Shaping an antibody interface on a small heat shock protein domain

A serine on one strand of the target offers both its backbone and its hydroxyl to a binding partner, with a hydrophobic patch and acidic loops close by. The target is the sHSP domain of the mitochondrial 26.5 kDa heat shock protein of Arabidopsis thaliana, and the binder is an antibody Fv.

Target sequence: IFDNFNVNPFQLMGQVKEQDDCYKLRYEVPGLTKEDVKITVNDGILTIKGDHKAEEEKGSPEEDEYWSSKSYGYYNTSLSLPDDAKVEDIKAELKNGVLNLVIPRTEKPKKNVQEISVE

Starting design: VH: QVQLVQSGAEVKKPGSSVKVSCKASGGSLSGYGINWVRQAPGQGLEWMGGIYPRRDTTNYAQKFQGRVTITADKSTSTAYMELSSLRSEDTAVYYCARTLPFLPIFGYIFSVWGQGTTVTVSS VL: QSVLTQPPSASGTPGQRVTISCSGSSSNIGAGGVNWYQQLPGTAPKLLIYDNRFRHSGVPDRFSGSKSGTSASLAISGLQSEDEADYYCAAAESSTGTAVFGGGIKLTVL

Predicted complex (target, then binder):
Amino acid sequence: IFDNFNVNPFQLMGQVKEQDDCYKLRYEVPGLTKEDVKITVNDGILTIKGDHKAEEEKGSPEEDEYWSSKSYGYYNTSLSLPDDAKVEDIKAELKNGVLNLVIPRTEKPKKNVQEISVE
Amino acid sequence: QVQLVQSGAEVKKPGSSVKVSCKASGGSLSGYGINWVRQAPGQGLEWMGGIYPRRDTTNYAQKFQGRVTITADKSTSTAYMELSSLRSEDTAVYYCARTLPFLPIFGYIFSVWGQGTTVTVSS
Amino acid sequence: QSVLTQPPSASGTPGQRVTISCSGSSSNIGAGGVNWYQQLPGTAPKLLIYDNRFRHSGVPDRFSGSKSGTSASLAISGLQSEDEADYYCAAAESSTGTAVFGGGIKLTVL
């Protein structure tokens, strides 16, 4: 039995947009549904796992039109989190094979990060 | 928004060492890969190595293994590259670069670059 | 050793479309995304395109990238005099977990 495609986890890369108030991530994950995807944050690491196992079987083995197939998809990537990512407020949506994440940023104190030296 | 500000130009003798600093202003080094890329006069870009400061994990190009040391001080948002046993062919502009966010620890997409530090190695 | 190959130079005239190539192997371009950097004379490199086709913030849409197998291309449409620069492709080398650059290509706008 031929059993899987493993996508190299090194290759789950996508578009990253850094905006003033958020980060937006966009990944193409064809064949995955939202039930196939798990997104976790642990110890400053954002992990995106996608595990798509599809078995299709038509009829029964005793029938003339019996057939079966298996297909597999696997994504597993661990991504660094910027210090200002609000992990508790991450929003994720999967539609039409595209996984979109919106990750709000913490508000910066206006003066605590950018001090101007007086010479 | 974020800037990487590098230390000033250096003139060195063969056999010595140089340590170049790279300070993040308006942002952080933590959660990003910080990499060093050099460019000899009239030549192309050459990756030397990088660090992921949150885990203090480094990776070096084979050519520089044993001569280069990359470190980071998270409290000052500053990365350092030290190159030892300098030779005349080490004369180059040395750039630091910070990766895009949300990459694997050794993802190599360099979105923010320092201004470069000229190191001249001459007798 | 860098295995990313770029022609040493290219030229075009304002308004033309220019395509800049980059060749690698299955362990770098074939295994992952290709990034493109522009370096204007006397300045640090700037990220143009990452992961084959995504434009970095602020990059005009006349810059586009693509990949086929172990080769990548950067296309510049509506060529302008300010596009005169050196262009580098880059990728991860999966066999060593390191970064590699192409040799760079000098684009002259005539």

Heavy- and light-chain residues carry the prefixes H: and L:, target residues have no prefix, and numbering is sequential along each chain. All structures and binding effects here are computed, not measured, and may be mistaken.

The serine is Ser80. In the starting design, its backbone pairs with those of H:Phe102 and H:Leu103 in CDR-H3. CDR-H2 reaches Asp43 and Asp83, while the light chain lies along Met13 to Val16. Each mutant is built from, and compared with, the best design so far, called the parent.

Mutant 1. The changes are L:arginine 53 to glutamine and L:phenylalanine 54 to histidine. In the parent, the arginine forms a salt bridge with Glu28 and the phenylalanine rests against Gly14 and Gln15. The pair is predicted to weaken binding. L:His54 stays against Gln15 and hydrogen-bonds to it, but L:Gln53 finds no lasting partner and the antibody shifts. The lost salt bridge is a plausible cause, although this mutant cannot separate the changes.

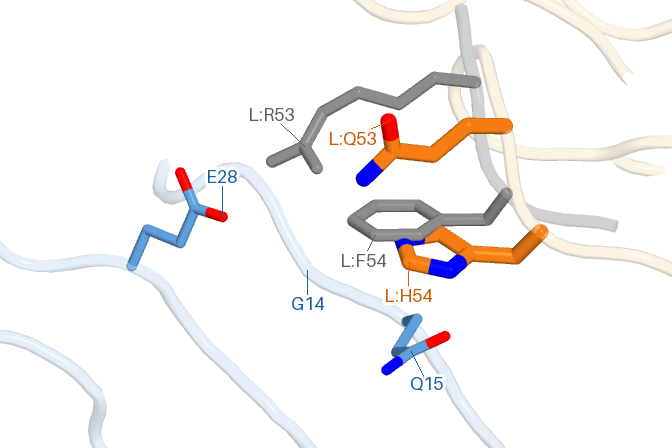
L:arginine 53 to glutamine and L:phenylalanine 54 to histidine, with old side chains gray, new ones orange, and the target's Gly14, Gln15 and Glu28 blue. Here and below, any dashes link polar atoms that lie close in one sampled model; the discussion ignores those that don't recur across predictions.

Mutant 2. This mutant combines H:phenylalanine 102 to tryptophan, L:alanine 31 to asparagine and L:phenylalanine 54 to tyrosine. H:Phe102 sits among Tyr23, Leu25, Leu79, Leu81, Pro82 and Ile103, L:Phe54 covers Gly14 and Gln15, and L:Ala31 has no persistent contact. The combination is expected to reduce affinity greatly. No reliable complex emerges. The larger indole may overfill the hydrophobic patch, but the light-chain changes could also contribute.

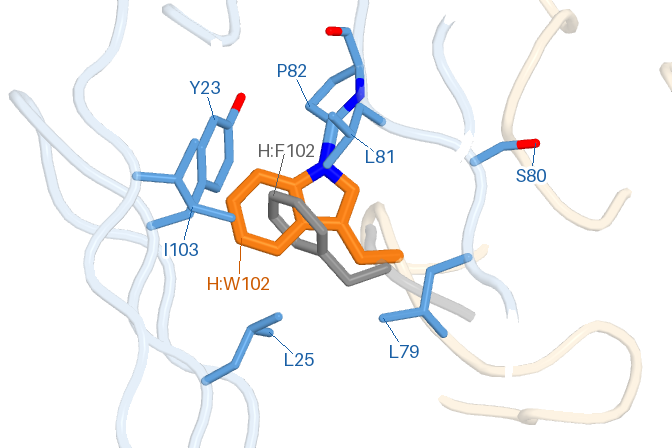
H:phenylalanine 102 to tryptophan, with Tyr23, Leu25, Leu79 to Pro82, and Ile103.

Mutant 3. In CDR-H2, H:tyrosine 52 to leucine replaces a ring that leans on Ser80. Predicted binding is essentially unchanged, and the parent stays. The leucine makes no stable contact, and the antibody shifts, losing its backbone pairing with Ser80 while H:Arg98 gains a salt bridge to Glu18. Such losses and gains may offset one another.

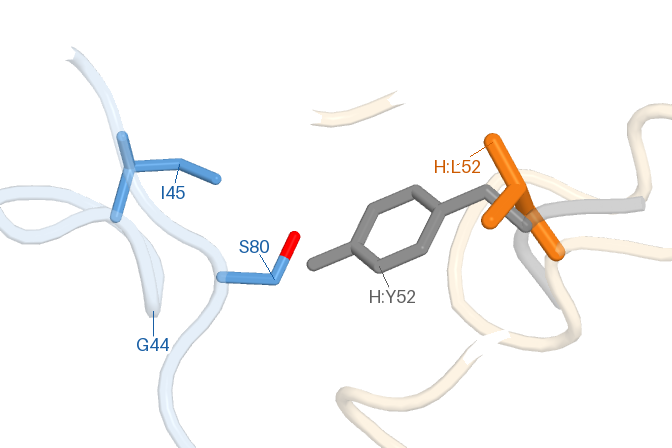
H:tyrosine 52 to leucine, with Gly44, Ile45 and Ser80.

Mutant 4. The change H:arginine 98 to histidine falls at the base of CDR-H3, where the arginine only grazes Glu18. The predicted effect is strongly negative. The antibody can no longer be placed with confidence, which so marginal a contact does not explain. The arginine may help support the shape of the loop.

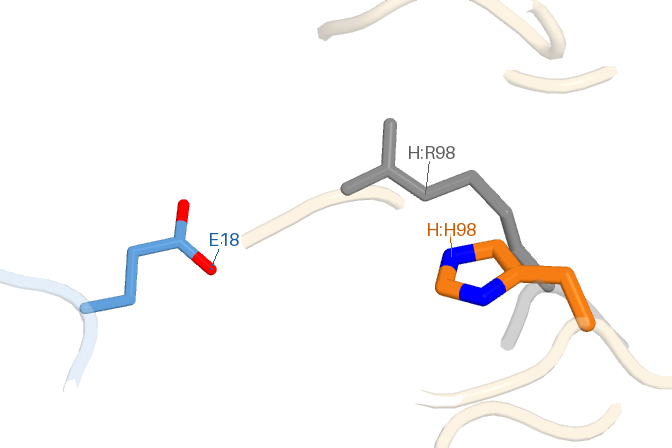
H:arginine 98 to histidine, with Glu18.

Mutant 5. Here H:arginine 55 to phenylalanine accompanies H:leucine 103 to threonine. The arginine forms a salt bridge with Asp43, and the leucine's backbone bonds to Ser80. Together they are predicted to impair binding slightly. H:Phe55 meets Ile45 and H:Thr103 keeps the backbone bonds, but the pose moves, and H:Arg54 exchanges its bonds to the Gly44 and Leu81 backbones for a salt bridge with Asp43. That rearrangement may be the cost, and either change could cause it.

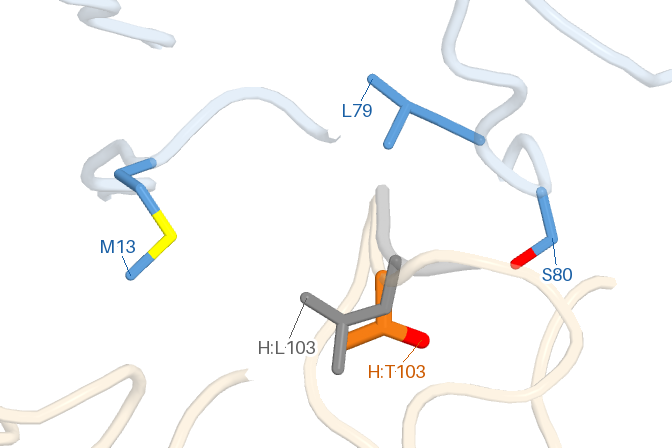
H:leucine 103 to threonine, with Met13, Leu79 and Ser80.

Mutant 6. The changes are H:phenylalanine 106 to asparagine in CDR-H3 and L:histidine 56 to proline in CDR-L2. Neither old residue touches the target consistently. This mutant is expected to enhance affinity and becomes the parent. The new residues make no lasting contact either, so the interface offers no explanation. Proline may stiffen its loop, or asparagine may suit an unburied position better than a hydrophobic ring does.

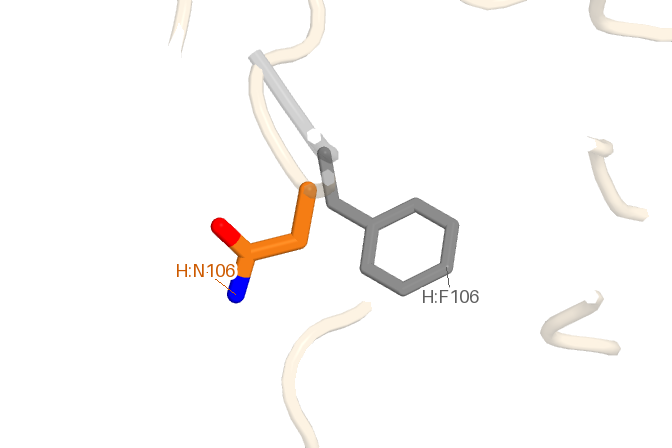
H:phenylalanine 106 to asparagine, with no target residue near enough to draw.

Mutant 7. In CDR-L2, L:aspartate 51 to tryptophan replaces a carboxylate lying against Met13. The change is predicted to strengthen binding and is carried forward. The indole only brushes Gln11, Leu12 and Met13, so tight packing is an unlikely explanation. The benefit may come from removing a charge beside the nonpolar methionine, where shedding water is costly.

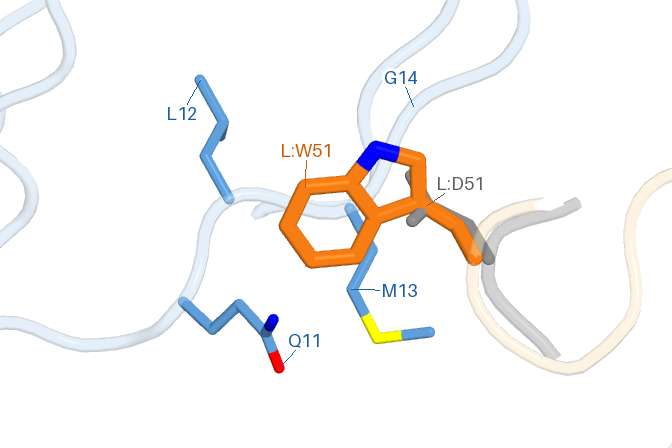
L:aspartate 51 to tryptophan, with Gln11, Leu12, Met13 and Gly14.

Mutant 8. This mutant carries H:tyrosine 52 to leucine, H:asparagine 106 to glycine and H:glycine 107 to arginine. The tyrosine touches and hydrogen-bonds to Ser80, while the others have no regular partner. The predicted effect is neutral, and the parent is retained. H:Leu52 still meets Ser80, H:Gly106 skims Phe5 and Val7, and H:Arg107 lies against Val7 and bonds to Gln11. Losses elsewhere, including the bond from H:Arg54 to Gly44, may cancel these gains.

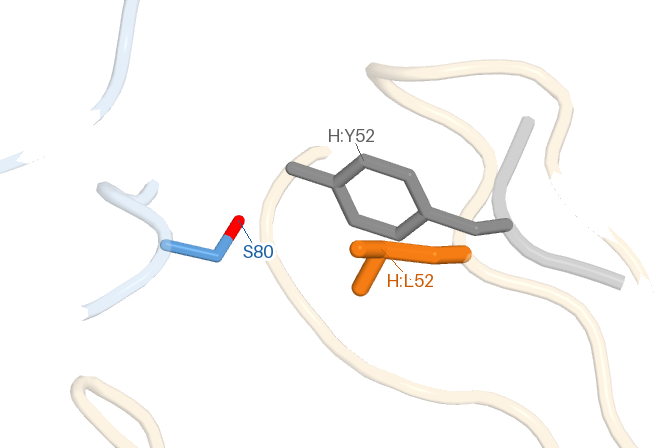
H:tyrosine 52 to leucine, with Ser80.

Mutant 9. In CDR-H1, H:tyrosine 32 to phenylalanine removes the hydroxyl from a ring resting on Pro82. Affinity is expected to stay about level, so the change is not kept. The phenylalanine rests on Pro82 too, suggesting that the hydroxyl adds little in this parent.

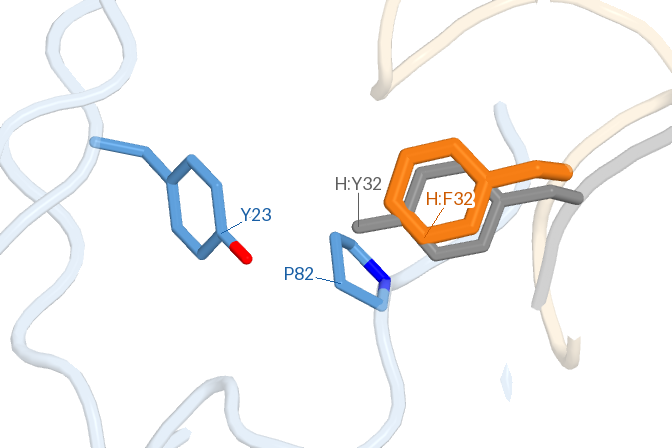
H:tyrosine 32 to phenylalanine, with Tyr23 and Pro82.

Mutant 10. The change H:threonine 57 to lysine adds a charge at a CDR-H2 position with no sustained target contact. It is predicted to leave binding much as it was, and the parent stands. The lysine also finds no partner, which probably explains why its charge matters little.

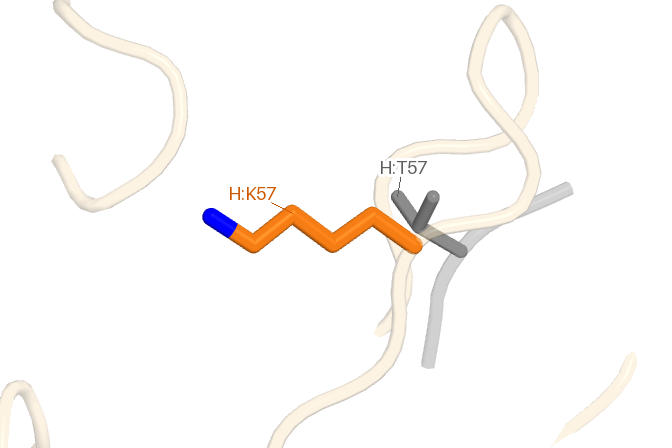
H:threonine 57 to lysine, with no target residue close enough to show.

Mutant 11. Now L:phenylalanine 54 to histidine is made alone, at the ring covering Gly14 and Gln15. No appreciable effect on binding is predicted, and the phenylalanine remains. Histidine keeps the Gln15 contact and bonds to the Met13 backbone, apparently an even trade. Although the parent differs, this points to the loss of L:Arg53 as the likelier liability in mutant 1.

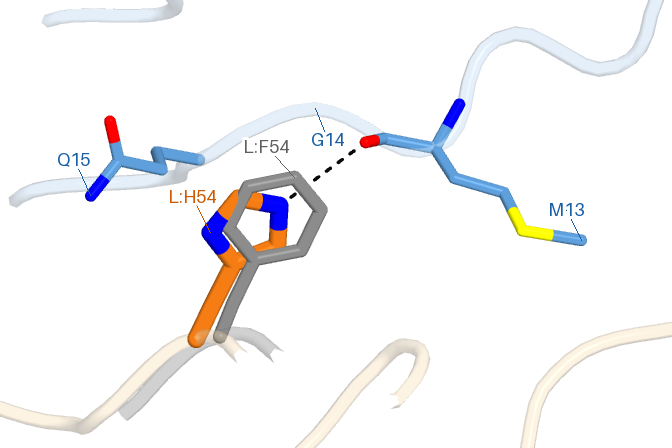
L:phenylalanine 54 to histidine, with Met13, Gly14 and Gln15.

Mutant 12. The changes are H:glycine 27 to tryptophan, at a CDR-H1 position without stable contact, and H:tyrosine 52 to asparagine, at the ring that touches and bonds to Ser80. They are predicted to diminish binding. The tryptophan reaches Arg105 and Lys108, but the asparagine scarcely meets Ser80, and H:Ser30 loses its bond to Asp83. New packing at the rim may not repay a disturbed centre, though neither change is isolated.

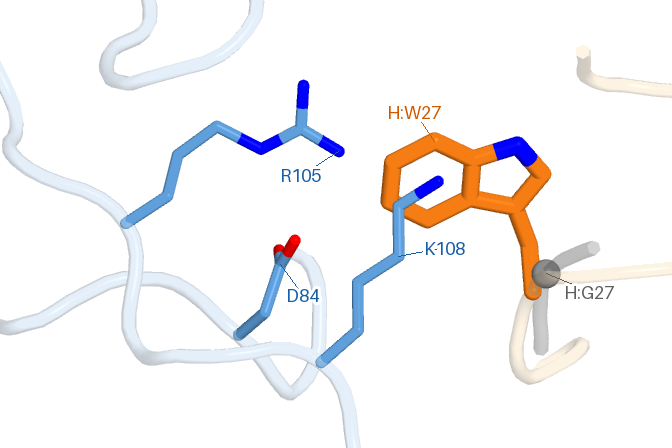
H:glycine 27 to tryptophan, with Asp84, Arg105 and Lys108.

Mutant 13. Within CDR-H3, H:leucine 103 to threonine joins H:glycine 107 to arginine. The leucine pairs with the Ser80 backbone, and the glycine has no settled contact. The predicted effect is negative. Threonine preserves the pairing, arginine finds no partner, and H:Arg54 loses its bond to Gly44. Since mutant 5 shares the threonine and that lost bond, a short, branched side chain may suit H:103 poorly.

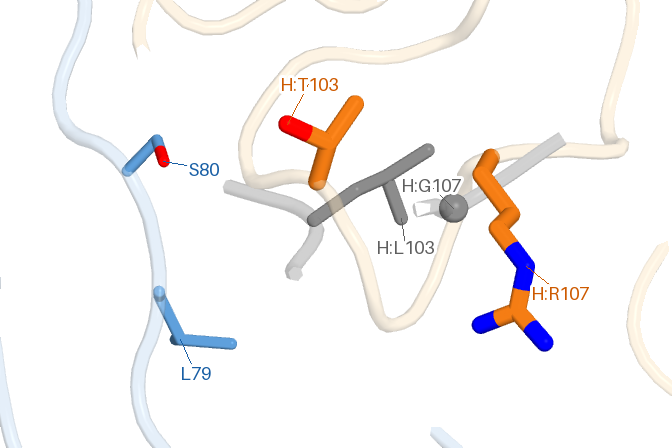
H:leucine 103 to threonine and H:glycine 107 to arginine, with Leu79 and Ser80.

Mutant 14. This mutant combines H:arginine 55 to phenylalanine, H:isoleucine 105 to proline and H:glycine 107 to arginine. Of the old residues, only H:Arg55 holds the target, through its salt bridge to Asp43. The set is predicted to improve binding and gives the new parent. H:Phe55 lies across Ile45, Ser78 and Ser80, H:Pro105 grazes Ser78, and H:Arg107 bonds to the Leu12 backbone while resting on Met13. H:Arg54 also settles against Ile45 and Ser80. The phenylalanine and arginine have each appeared in mutants with no predicted gain, so proline may shape the loop to suit them, but credit belongs to the set.

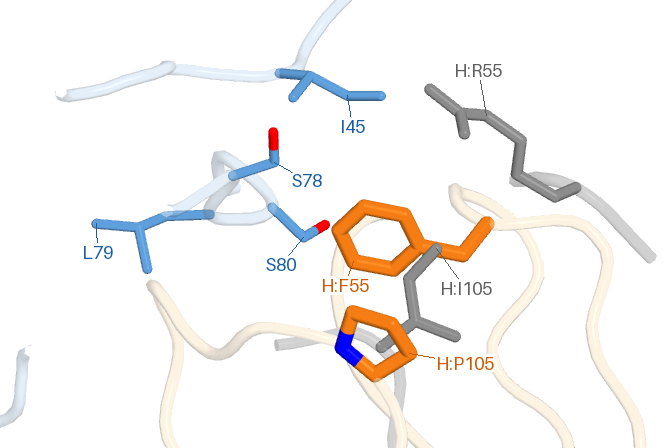
H:arginine 55 to phenylalanine and H:isoleucine 105 to proline, with Ile45 and Ser78 to Ser80, the old binder laid onto the new pose.

Mutant 15. Here H:tyrosine 52 to phenylalanine accompanies H:leucine 103 to valine. The tyrosine leans on Ser80, while the leucine touches Met13 and pairs with the Ser80 backbone. The mutant is predicted to weaken binding severely. Valine loses the pairing and only brushes Val16 and Leu79, and CDR-H2 now meets Ile1 and Phe2 at the target's N terminus. Valine, like threonine, branches at the beta carbon, which adds to the suspicion about H:103 without excluding a role for H:Phe52.

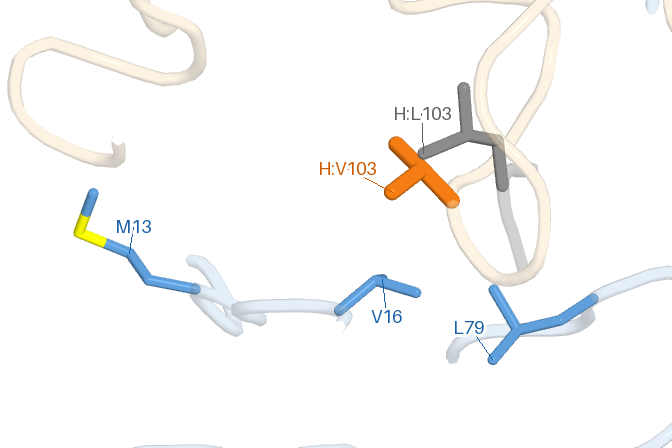
H:leucine 103 to valine, with Met13, Val16 and Leu79.

Mutant 16. The changes are H:serine 30 to histidine, H:phenylalanine 55 to leucine and H:isoleucine 109 to phenylalanine. The serine bonds to Asp83, the phenylalanine spans Ile45, Ser78 and Ser80, and the isoleucine touches Met13. This combination is expected to reduce affinity. H:His30 touches Asp83 without the hydrogen bond, H:Leu55 reaches only Ile45, and H:Phe109 loses hold of Met13. Each position gives something up, so the cost may be shared.

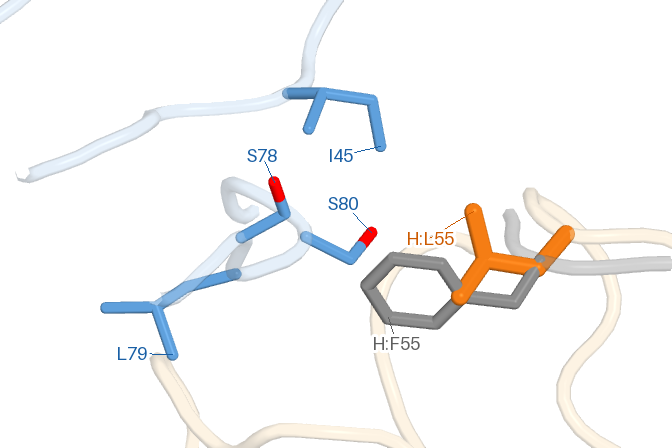
H:phenylalanine 55 to leucine, with Ile45, Ser78, Leu79 and Ser80.

Mutant 17. The change H:phenylalanine 102 to tyrosine adds a hydroxyl to the ring surrounded by Val16, Tyr23, Leu25, Leu81, Pro82 and Ile103. It is predicted to impair binding greatly, and no dependable pose remains. The pocket probably lacks room or a polar partner for the hydroxyl. A tight fit would also agree with the tryptophan result in mutant 2.

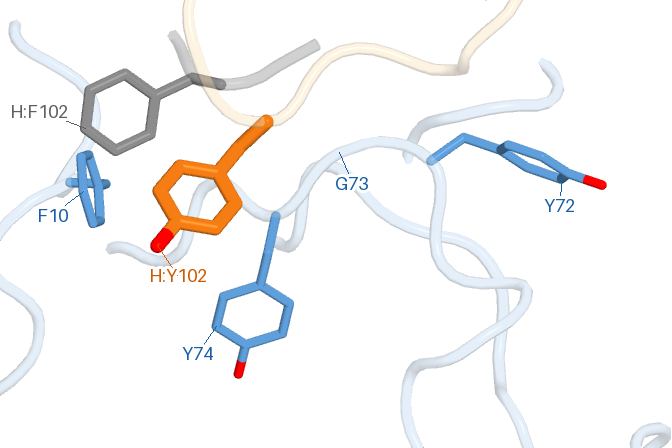
H:phenylalanine 102 to tyrosine, with Phe10, Tyr72, Gly73 and Tyr74, the old binder laid onto the new pose.

The best design overall is mutant 14, which has a confidently modelled interface and is predicted to bind far better than the start. It carries H:Phe55, H:Pro105, H:Asn106, H:Arg107, L:Trp51 and L:Pro56.

Final design: VH: QVQLVQSGAEVKKPGSSVKVSCKASGGSLSGYGINWVRQAPGQGLEWMGGIYPRFDTTNYAQKFQGRVTITADKSTSTAYMELSSLRSEDTAVYYCARTLPFLPPNRYIFSVWGQGTTVTVSS VL: QSVLTQPPSASGTPGQRVTISCSGSSSNIGAGGVNWYQQLPGTAPKLLIYWNRFRPSGVPDRFSGSKSGTSASLAISGLQSEDEADYYCAAAESSTGTAVFGGGIKLTVL

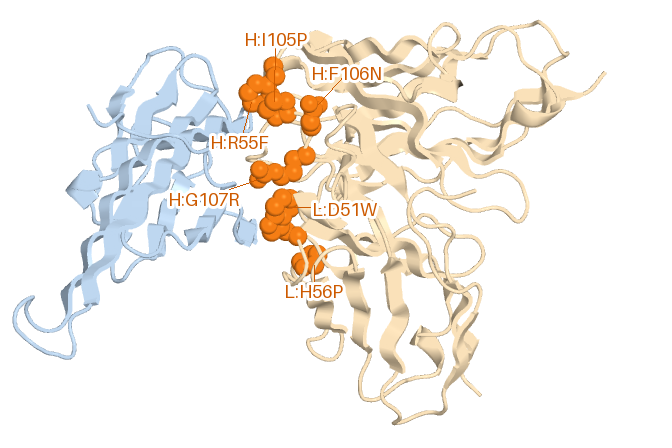
The whole final complex, with the target pale blue, the binder pale orange, and side chains that differ from the start as orange spheres.

For this target, the predictions favor a phenylalanine at H:102 in the hydrophobic pocket, followed by leucine at H:103, with both backbones paired to Ser80. Beside them, H:Arg54 and a small hydrogen-bonding residue at H:30 engage Asp83, a ring at H:32 rests on Pro82, and an aromatic H:55 covers Ile45 in the company of H:Pro105 and H:Arg107. Met13 appears to prefer nonpolar surface, supplied by L:Tyr50, L:Trp51, H:Leu103, H:Ile109 and the side chain of H:Arg107. A positive residue at L:53 complements Glu28.

There is some latitude, since leucine at H:52, phenylalanine at H:32, lysine at H:57 and histidine at L:54 each leave predicted binding about the same. The predictions argue against a larger or more polar ring at H:102, histidine in place of H:Arg98, and an aspartate at L:51. Less certainly, because the evidence comes from combined changes, they also disfavor beta-branched residues at H:103 and the loss of the salt bridge to Glu28.